# Editing a nanobody against a Sphingobium exonuclease

The target is a 3'-5' exonuclease from Sphingobium, possibly a single domain of it.

Target sequence: MILDIATRIEVPKRGGAERQYRSPVRSLVCEGIVAVAMLEFEVDQEGFCSNFSLESMDRRMAGESAVVVKAERKLAALLKNEGALIMHHGRRDLAALRLAALRHFHFSIGGAVNWLIDDQGGYFDLVTMLASGTGEEDEFRDLVARFGGGLKSPQTLPVGPVRRERVTAEVNVVQAMMVYLHLLAEIRRSFQPLSHGMMALTDFISSRSSSSPHLIQLLETEVFKTFDTIPF

Starting nanobody, numbered sequentially along the chain: QVQLVESGGGLVQAGGSLRLSCTASGRTASSYNMAWFRQAPGKEREFLATVGPSGKSGYYMDSVKGRFTISRDKGKNTVYLQMDSLKPEDTAVYYCTARGFGIFPESYWGQGTQVTVSS

In silico complex, binder last:
Amino acid sequence: MILDIATRIEVPKRGGAERQYRSPVRSLVCEGIVAVAMLEFEVDQEGFCSNFSLESMDRRMAGESAVVVKAERKLAALLKNEGALIMHHGRRDLAALRLAALRHFHFSIGGAVNWLIDDQGGYFDLVTMLASGTGEEDEFRDLVARFGGGLKSPQTLPVGPVRRERVTAEVNVVQAMMVYLHLLAEIRRSFQPLSHGMMALTDFISSRSSSSPHLIQLLETEVFKTFDTIPF
Amino acid sequence: QVQLVESGGGLVQAGGSLRLSCTASGRTASSYNMAWFRQAPGKEREFLATVGPSGKSGYYMDSVKGRFTISRDKGKNTVYLQMDSLKPEDTAVYYCTARGFGIFPESYWGQGTQVTVSS
């Protein structure tokens, strides 16, 4: 499963000043959960990916508490099934989930999140493994530019900022999937996992044209066009 | 390739304790997530607990949380399940598993060890 969590800095208003306060320590504490996106898929012994499923939720749909609960339940189910977790800002995003669970008094929930934070091998972070590693958003964007078709944000209909974060999180997990497929090809020393996975991902995106029209834009990128022209 | 050998199963009275161990052999077994499952007769396999390569903490099913403790030795090729306050409902074959994390979707299973809890 690939998980992305959209957060937003909750900056308190002070005297009407439009002042942005920035501190590395305070940014983690001040972050609220806006949205979650989860891309599930299966990988066989040869590295072929199939059976894609995409779920997402934002805080306008059911509140921050429901977003946190959904993420925890999905992580718990993943761990019970011995599933692999892939993230690109895993330490930051999991810490934000833990803090949100505390704010909502979900003390009986967060066992999966807490374990993933405390056990350094509990998930795979694309940025930490492939970049020299601060886990900054710019490093993920660089990986996406290199491997993931280069689209930073969907061309938009006017949507509210919360829905835009959910849409962006969906794009992020699909782009993280493209990065992951390149890694599978490298490790298997074969382009077949990459070629197969990109075709399956194209079919999945096309099947969601009504529910996720913003993902259709990814099919227009050079990376997807390259794999669309591969002869049978 | 990873091979898993479980040991420490047996007969125990209700309220008693038992410690299962699982030794992994083969390359890079220390980098795998290790877990315990059980299967009672006529039931599906049930996940119990997992511990990652760091061995720092375990994740548990609610049904065994507080009674069972998963741990990993400093060499990280042996995992333990300490089972306390055992109940007749805990009677099952206990399986050790190893799974690569992230890019390596390989999983391995041991042959199992019988645990019987008498009333």
């Amino acid at each position: 499963m690939i998980l992305d969590i959209a957060t937003r800095i909750e900056v308190p208003k002070r005297g009407g000043a439009e002042r942005q306060y920035r501190s590395p320590v305070r940014s983690l504490v001040c972050e609220g959960i806006v949205a979650v996106a989860m891309l599930e898929f299966e990988v066989d012994q040869e590295g072929f990916c199939s059976n894609f499923s995409l779920e997402s939720m934002d805080r306008r749909m059911a509140g921050e508490s429901a977003v946190v609960v959904k993420a925890e339940r999905k992580l718990a189910a993943l761990l019970k099934n011995e599933g692999a977790l892939i993230m690109h800002h895993g330490r930051r995003d999991l810490a934000a989930l833990r803090l949100a669970a505390l704010r909502h008094f979900h003390f009986s929930i967060g066992g999966a999140v807490n374990w993933l934070i405390d056990d350094q091998g509990g998930y795979f972070d694309l940025v930490t493994m492939l970049a020299s590693g601060t886990g900054e958003e710019d490093e993920f964007r660089d990986l996406v530019a290199r491997f993931g078709g280069g689209l930073k944000s969907p061309q938009t209909l006017p949507v509210g900022p919360v829905r835009r974060e959910r849409v962006t999180a969906e794009v992020n997990v699909v782009q993280a999937m493209m990065v992951y497929l390149h890694l599978l090809a490298e490790i298997r020393r074969s382009f077949q996992p990459l070629s197969h996975g990109m075709m399956a991902l194209t079919d999945f995106i096309s099947s969601r044209s009504s529910s996720s029209p913003h993902l259709i834009q990814l099919l227009e990128t050079e990376v997807f066009k390259t794999f669309d022209t591969i002869p049978f | 390739q990873v091979q898993l050998v479980e040991s420490g199963g047996g007969l125990v009275q209700a309220g008693g304790s038992l410690r299962l161990s699982c030794t992994a052999s083969g390359r890079t077994a220390s980098s795998y997530n290790m877990a315990w499952f059980r299967q009672a007769p006529g039931k599906e396999r049930e996940f119990l607990a997992t511990v990652g390569p760091s061995g720092k903490s375990g994740y548990y099913m609610d049904s065994v949380k507080g009674r069972f403790t998963i741990s990993r030795d400093k060499g990280k090729n042996t995992v333990y399940l300490q089972m306390d306050s055992l109940k007749p409902e805990d009677t099952a074959v206990y399986y050790c598993t190893a799974r690569g994390f992230g890019i390596f979707p390989e999983s391995y299973w041991g042959q199992g060890t019988q645990v019987t809890v008498s009333s």

All structures and binding outcomes here are computed predictions, not assay results.

## Design 1

The binder takes three edits: N to W at position 33, Y to H at 59 and F to V at 104. N33, in CDR1, grazes target W115 and G121. Y59, in CDR2, rests against target L79, G111, A112 and W115, while F104, in CDR3, meets target I187.

The target is predicted to find this a much looser partner, so the starting design remains the parent sequence. No reliable pose emerges. Crowding at 33 or poorer nonpolar contact at 59 or 104 could be responsible.

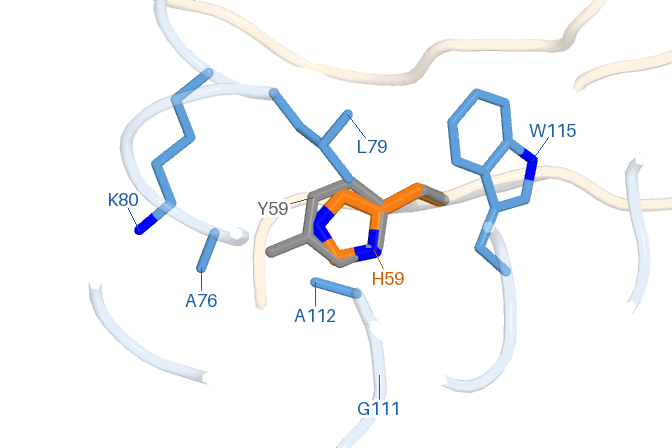
Y to H at position 59, overlaid on the parent's pose, with the old side chain gray, the new one orange and target residues including L79 and W115 blue. These views use one predicted model apiece and draw its polar contacts as dashes; only those that persist from model to model count as bonds in the text.

## Design 2

The edit is V to S at position 51 in CDR2, where valine only brushes target W115 and D119.

Predicted affinity is about level with the parent sequence, which stays. Serine is just as peripheral, suggesting that this side chain contributes little.

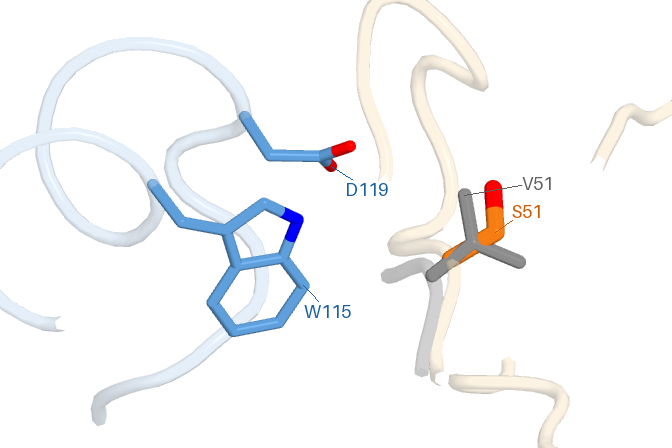
V to S at position 51, beside target W115 and D119.

## Design 3

The edit is F to L at position 104, whose ring lies against target I187.

The computed change in binding is an increase, and this becomes the parent sequence. Leucine contacts target L184 and R188 instead, and binder P105 picks up target D44. A smaller, more flexible hydrophobe probably fits this helix face better.

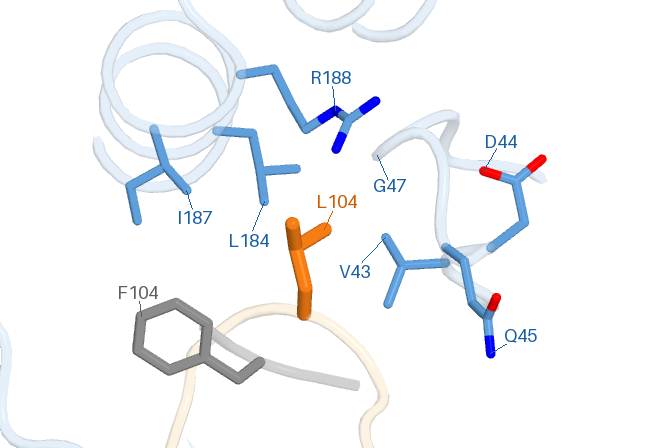
F to L at position 104, with target residues including L184, I187 and R188.

## Design 4

The edit is T to G at position 50 in CDR2, where threonine presses against target W115.

With glycine here, the binder is expected to hold the target far more loosely, and the edit is dropped. The complex cannot be placed with confidence. Removing the side chain probably leaves a gap beside the tryptophan and may loosen the binder's strand.

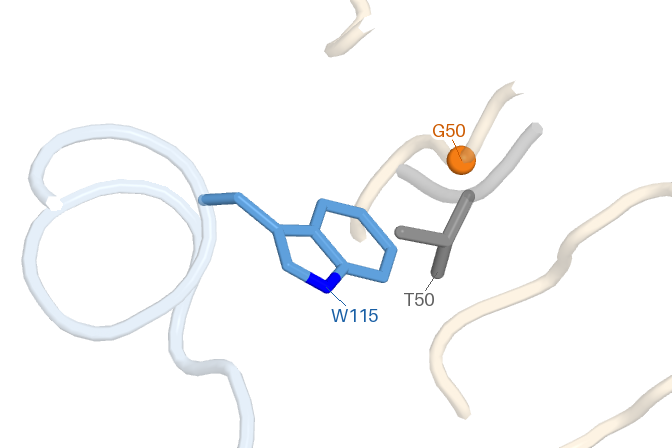
T to G at position 50, beside target W115.

## Design 5

The edits are T to V at position 50, G to P at 52 and F to D at 101. Binder T50 touches target W115, the G52 backbone hydrogen-bonds to target D119, and F101 in CDR3 covers target G121 and G122.

The binder shows a large predicted loss in affinity, so the parent sequence stands. V50 and P52 both touch W115, and binder N33 gains a hydrogen bond to the G121 backbone. However, the bond from 52 to D119 disappears, and D101 only skims target G121 and F124. Proline's missing amide hydrogen and the loss of the ring are both plausible causes.

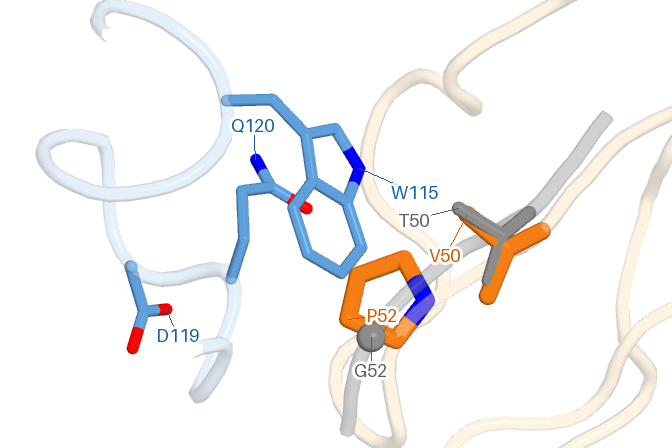
G to P at position 52 and T to V at 50, near target W115, D119 and Q120.

## Design 6

The edits are S to T at position 57, F to L at 101 and I to W at 103. The backbone of S57, in CDR2, hydrogen-bonds to target W115, and F101 covers the target's glycine pair. I103, in CDR3, nestles among target F124, Y180, L183, L184 and I187, its backbone bonded to Y180.

Modelled binding decreases, and the edits are discarded. T57 keeps its bond, but L101 hardly reaches G121. W103 adds target M129 while losing L184 and the Y180 bond, and binder L104 and P105 lose L184 and D44 respectively. Tryptophan's bulk may displace the loop, though the edits are not separated.

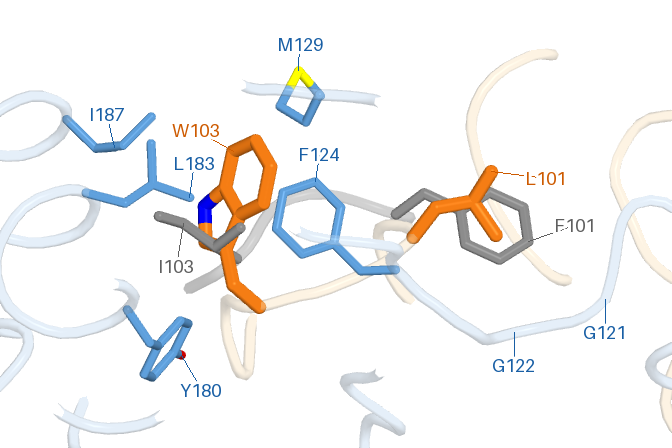
I to W at position 103 and F to L at 101, with target residues including G121, F124 and Y180.

## Design 7

The edits are T to V at position 50, T to A at 97 and F to M at 101. T50 meets target W115, T97 in CDR3 now only grazes target E82, and F101 lies over target G121 and G122.

The target is predicted to bind this design about as well as the parent sequence, which is retained. V50 and M101 preserve their contacts, while A97 has no lasting one. Valine's similar shape appears sufficient at 50, pointing to the other edits as the trouble in design 5.

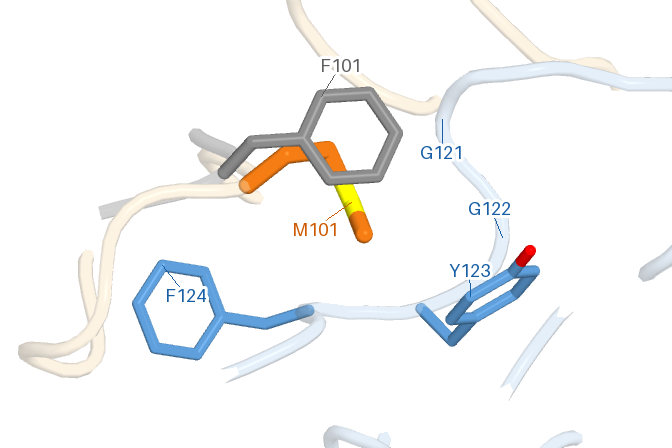
F to M at position 101, near target G121, G122, Y123 and F124.

## Design 8

The edits are G to N at position 52, R to I at 99 and I to R at 103. G52 bonds to target D119. R99, in CDR3, lies against target E82 and hydrogen-bonds to its backbone. I103 fills the hydrophobic patch around target F124 and Y180.

Predicted affinity falls far below that of the parent sequence, and nothing carries forward. Without a dependable pose, the cause is uncertain: N52 may crowd its loop, I99 cannot make arginine's side-chain hydrogen bonds, and R103 brings charge to a nonpolar site.

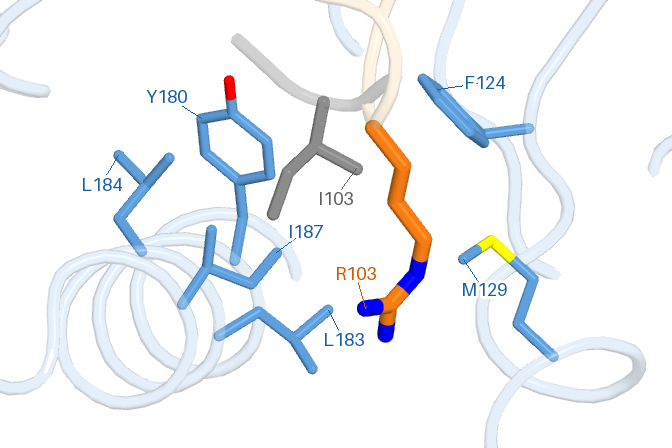
I to R at position 103, overlaid on the parent's pose, with target residues including F124, Y180 and L183.

## Design 9

The edits are N to S at position 33, F to Y at 101 and I to V at 103. N33 brushes target W115, F101 covers target G121 and G122, and I103 occupies the hydrophobic patch.

The prediction for binding is an increase, making this the parent sequence. S33 has no persistent contact, Y101 keeps G122, and binder P105 loses target D44. V103 retains isoleucine's contacts, including the Y180 bond, and adds target M129. Valine may seat more snugly, but the gain belongs to the edits together.

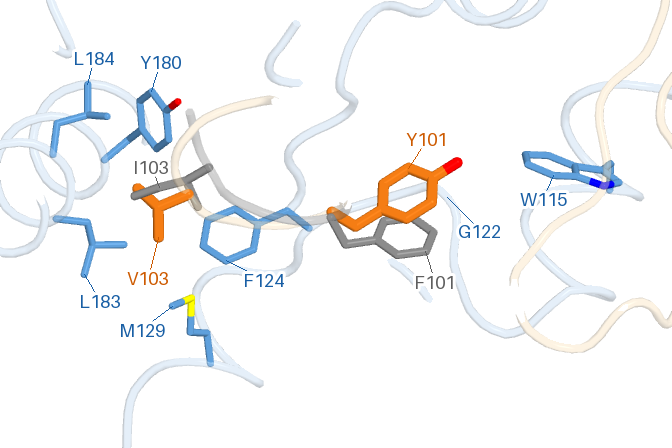
I to V at position 103 and F to Y at 101, with target residues including G122, M129 and Y180.

## Design 10

The edits are S to W at position 57, L to R at 104 and P to Q at 105. S57 bonds to target W115, L104 leans on target L184 and R188, and P105 in CDR3 touches target V43.

The target is expected to find this a far weaker partner, and the parent sequence is unchanged. No convincing pose results. R104 might repel target R188, W57 might be too bulky, or losing proline might slacken the loop.

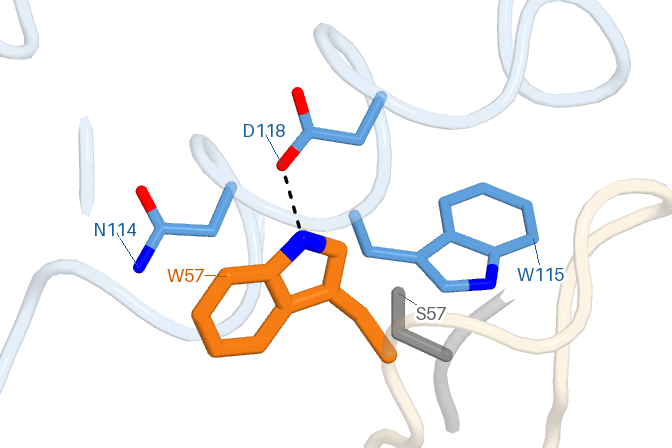
S to W at position 57, near target N114, W115 and D118.

## Design 11

The edits are A to V at position 29 and S to V at 33, both in CDR1, and G to N at 100 in CDR3. None of the old residues touches the target consistently.

The binder gains predicted affinity, and this becomes the parent sequence. V33 now rests against target W115, while V29 and N100 make no lasting contact. Binder P53 gains target G121 and Y101 gains target E82 and G83, though P105 loses target V43. Nonpolar cover for W115 is a plausible benefit, but the other edits may help by shaping the loops.

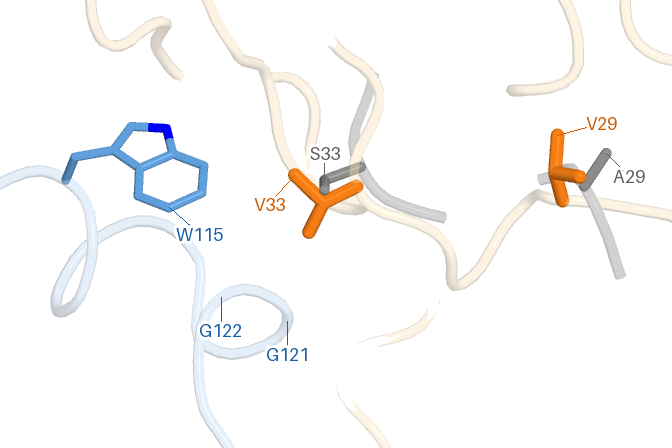
S to V at position 33 and A to V at 29, with target W115, G121 and G122.

## Design 12

The edit is S to L at position 57. Serine bonds to target W115 through its backbone and now also hydrogen-bonds to target D118.

Computed binding is essentially unchanged, so serine stays. Leucine keeps the backbone bond and lies against both residues, perhaps making up for the lost D118 bond.

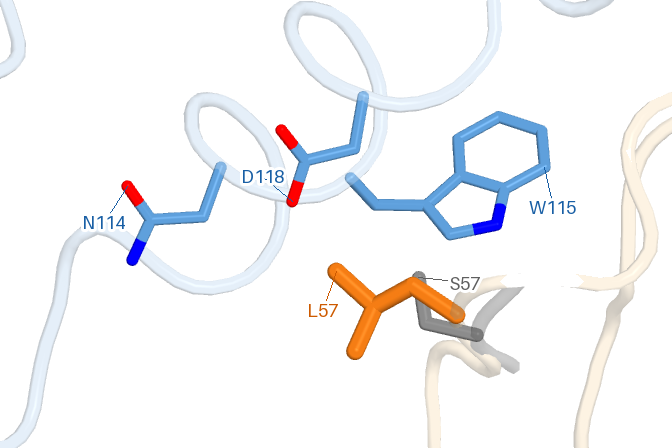
S to L at position 57, near target N114, W115 and D118.

## Design 13

The edit is Y to F at position 59, whose ring sits against target L79, G111, A112 and W115.

The target is predicted to hold this design about as tightly as the parent sequence, which stays. Phenylalanine keeps those contacts and adds target A76 and K80, while binder L104 loses target L184. The ring seems to matter more than the hydroxyl.

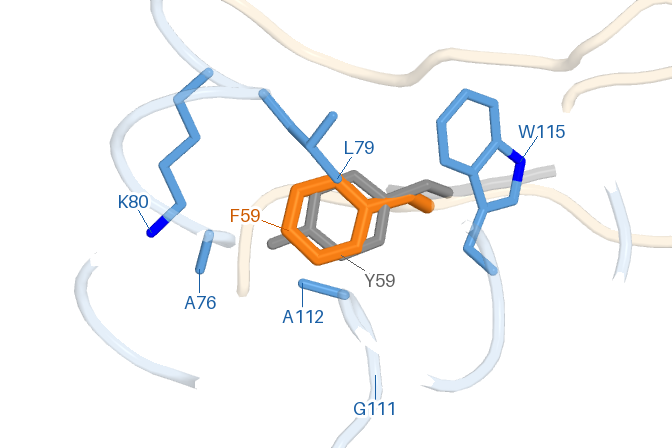
Y to F at position 59, with target residues including A76, L79, K80 and W115.

## Design 14

The edit is S to V at position 54 in CDR2, where serine's backbone and side chain both hydrogen-bond to target D119.

Predicted affinity stays about on a par with the parent sequence, and the edit is not kept. Valine retains the backbone bond and touches D119, while binder G55 adds a backbone bond to it, possibly compensating for the missing hydroxyl.

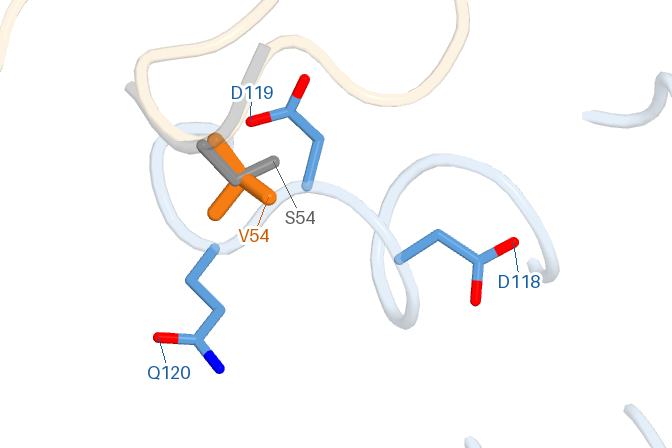
S to V at position 54, near target D118, D119 and Q120.

## What this target wants

Design 11 is the best overall, with a confidently modelled interface and far stronger predicted binding than the start. It carries V29, V33, N100, Y101, V103 and L104.

Final sequence: QVQLVESGGGLVQAGGSLRLSCTASGRTVSSYVMAWFRQAPGKEREFLATVGPSGKSGYYMDSVKGRFTISRDKGKNTVYLQMDSLKPEDTAVYYCTARNYGVLPESYWGQGTQVTVSS

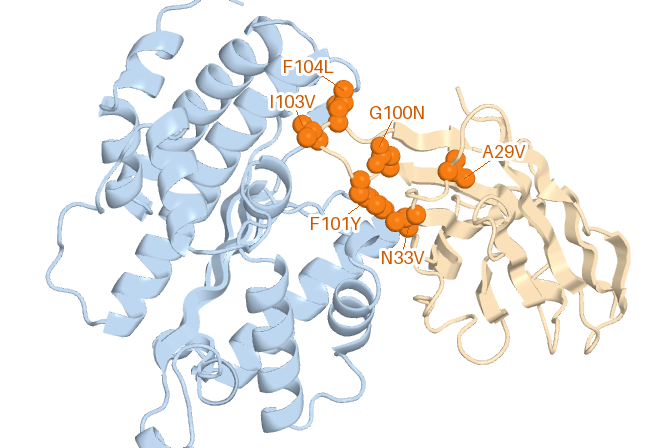
The final complex, with the target pale blue, the binder pale orange and side chains that differ from the start as orange spheres.

The predictions favor modest aliphatic side chains on the target's hydrophobic patch: valine or isoleucine at binder 103, among target F124, M129, Y180, L183, L184 and I187, and leucine at 104. Around target W115 they favor valine at 33, threonine or valine at 50, and tyrosine or phenylalanine at 59. Position 101 accepts an aromatic or methionine over target G122.

The polar anchors run from binder G52, S54 and S57 to target D119 and W115, and from binder R99 to target E82. Backbone bonds leave some side-chain freedom at 54 and 57. Framework F37 touches target E82, and F47 and M61 touch target K80, though none of these binder positions is varied.

The clearest edit to avoid is glycine at 50. Replacing G52 or R99, placing charge at 101, 103 or 104, and introducing tryptophan at 33, 57 or 103 also accompany weaker predicted binding, but only in combination with other edits.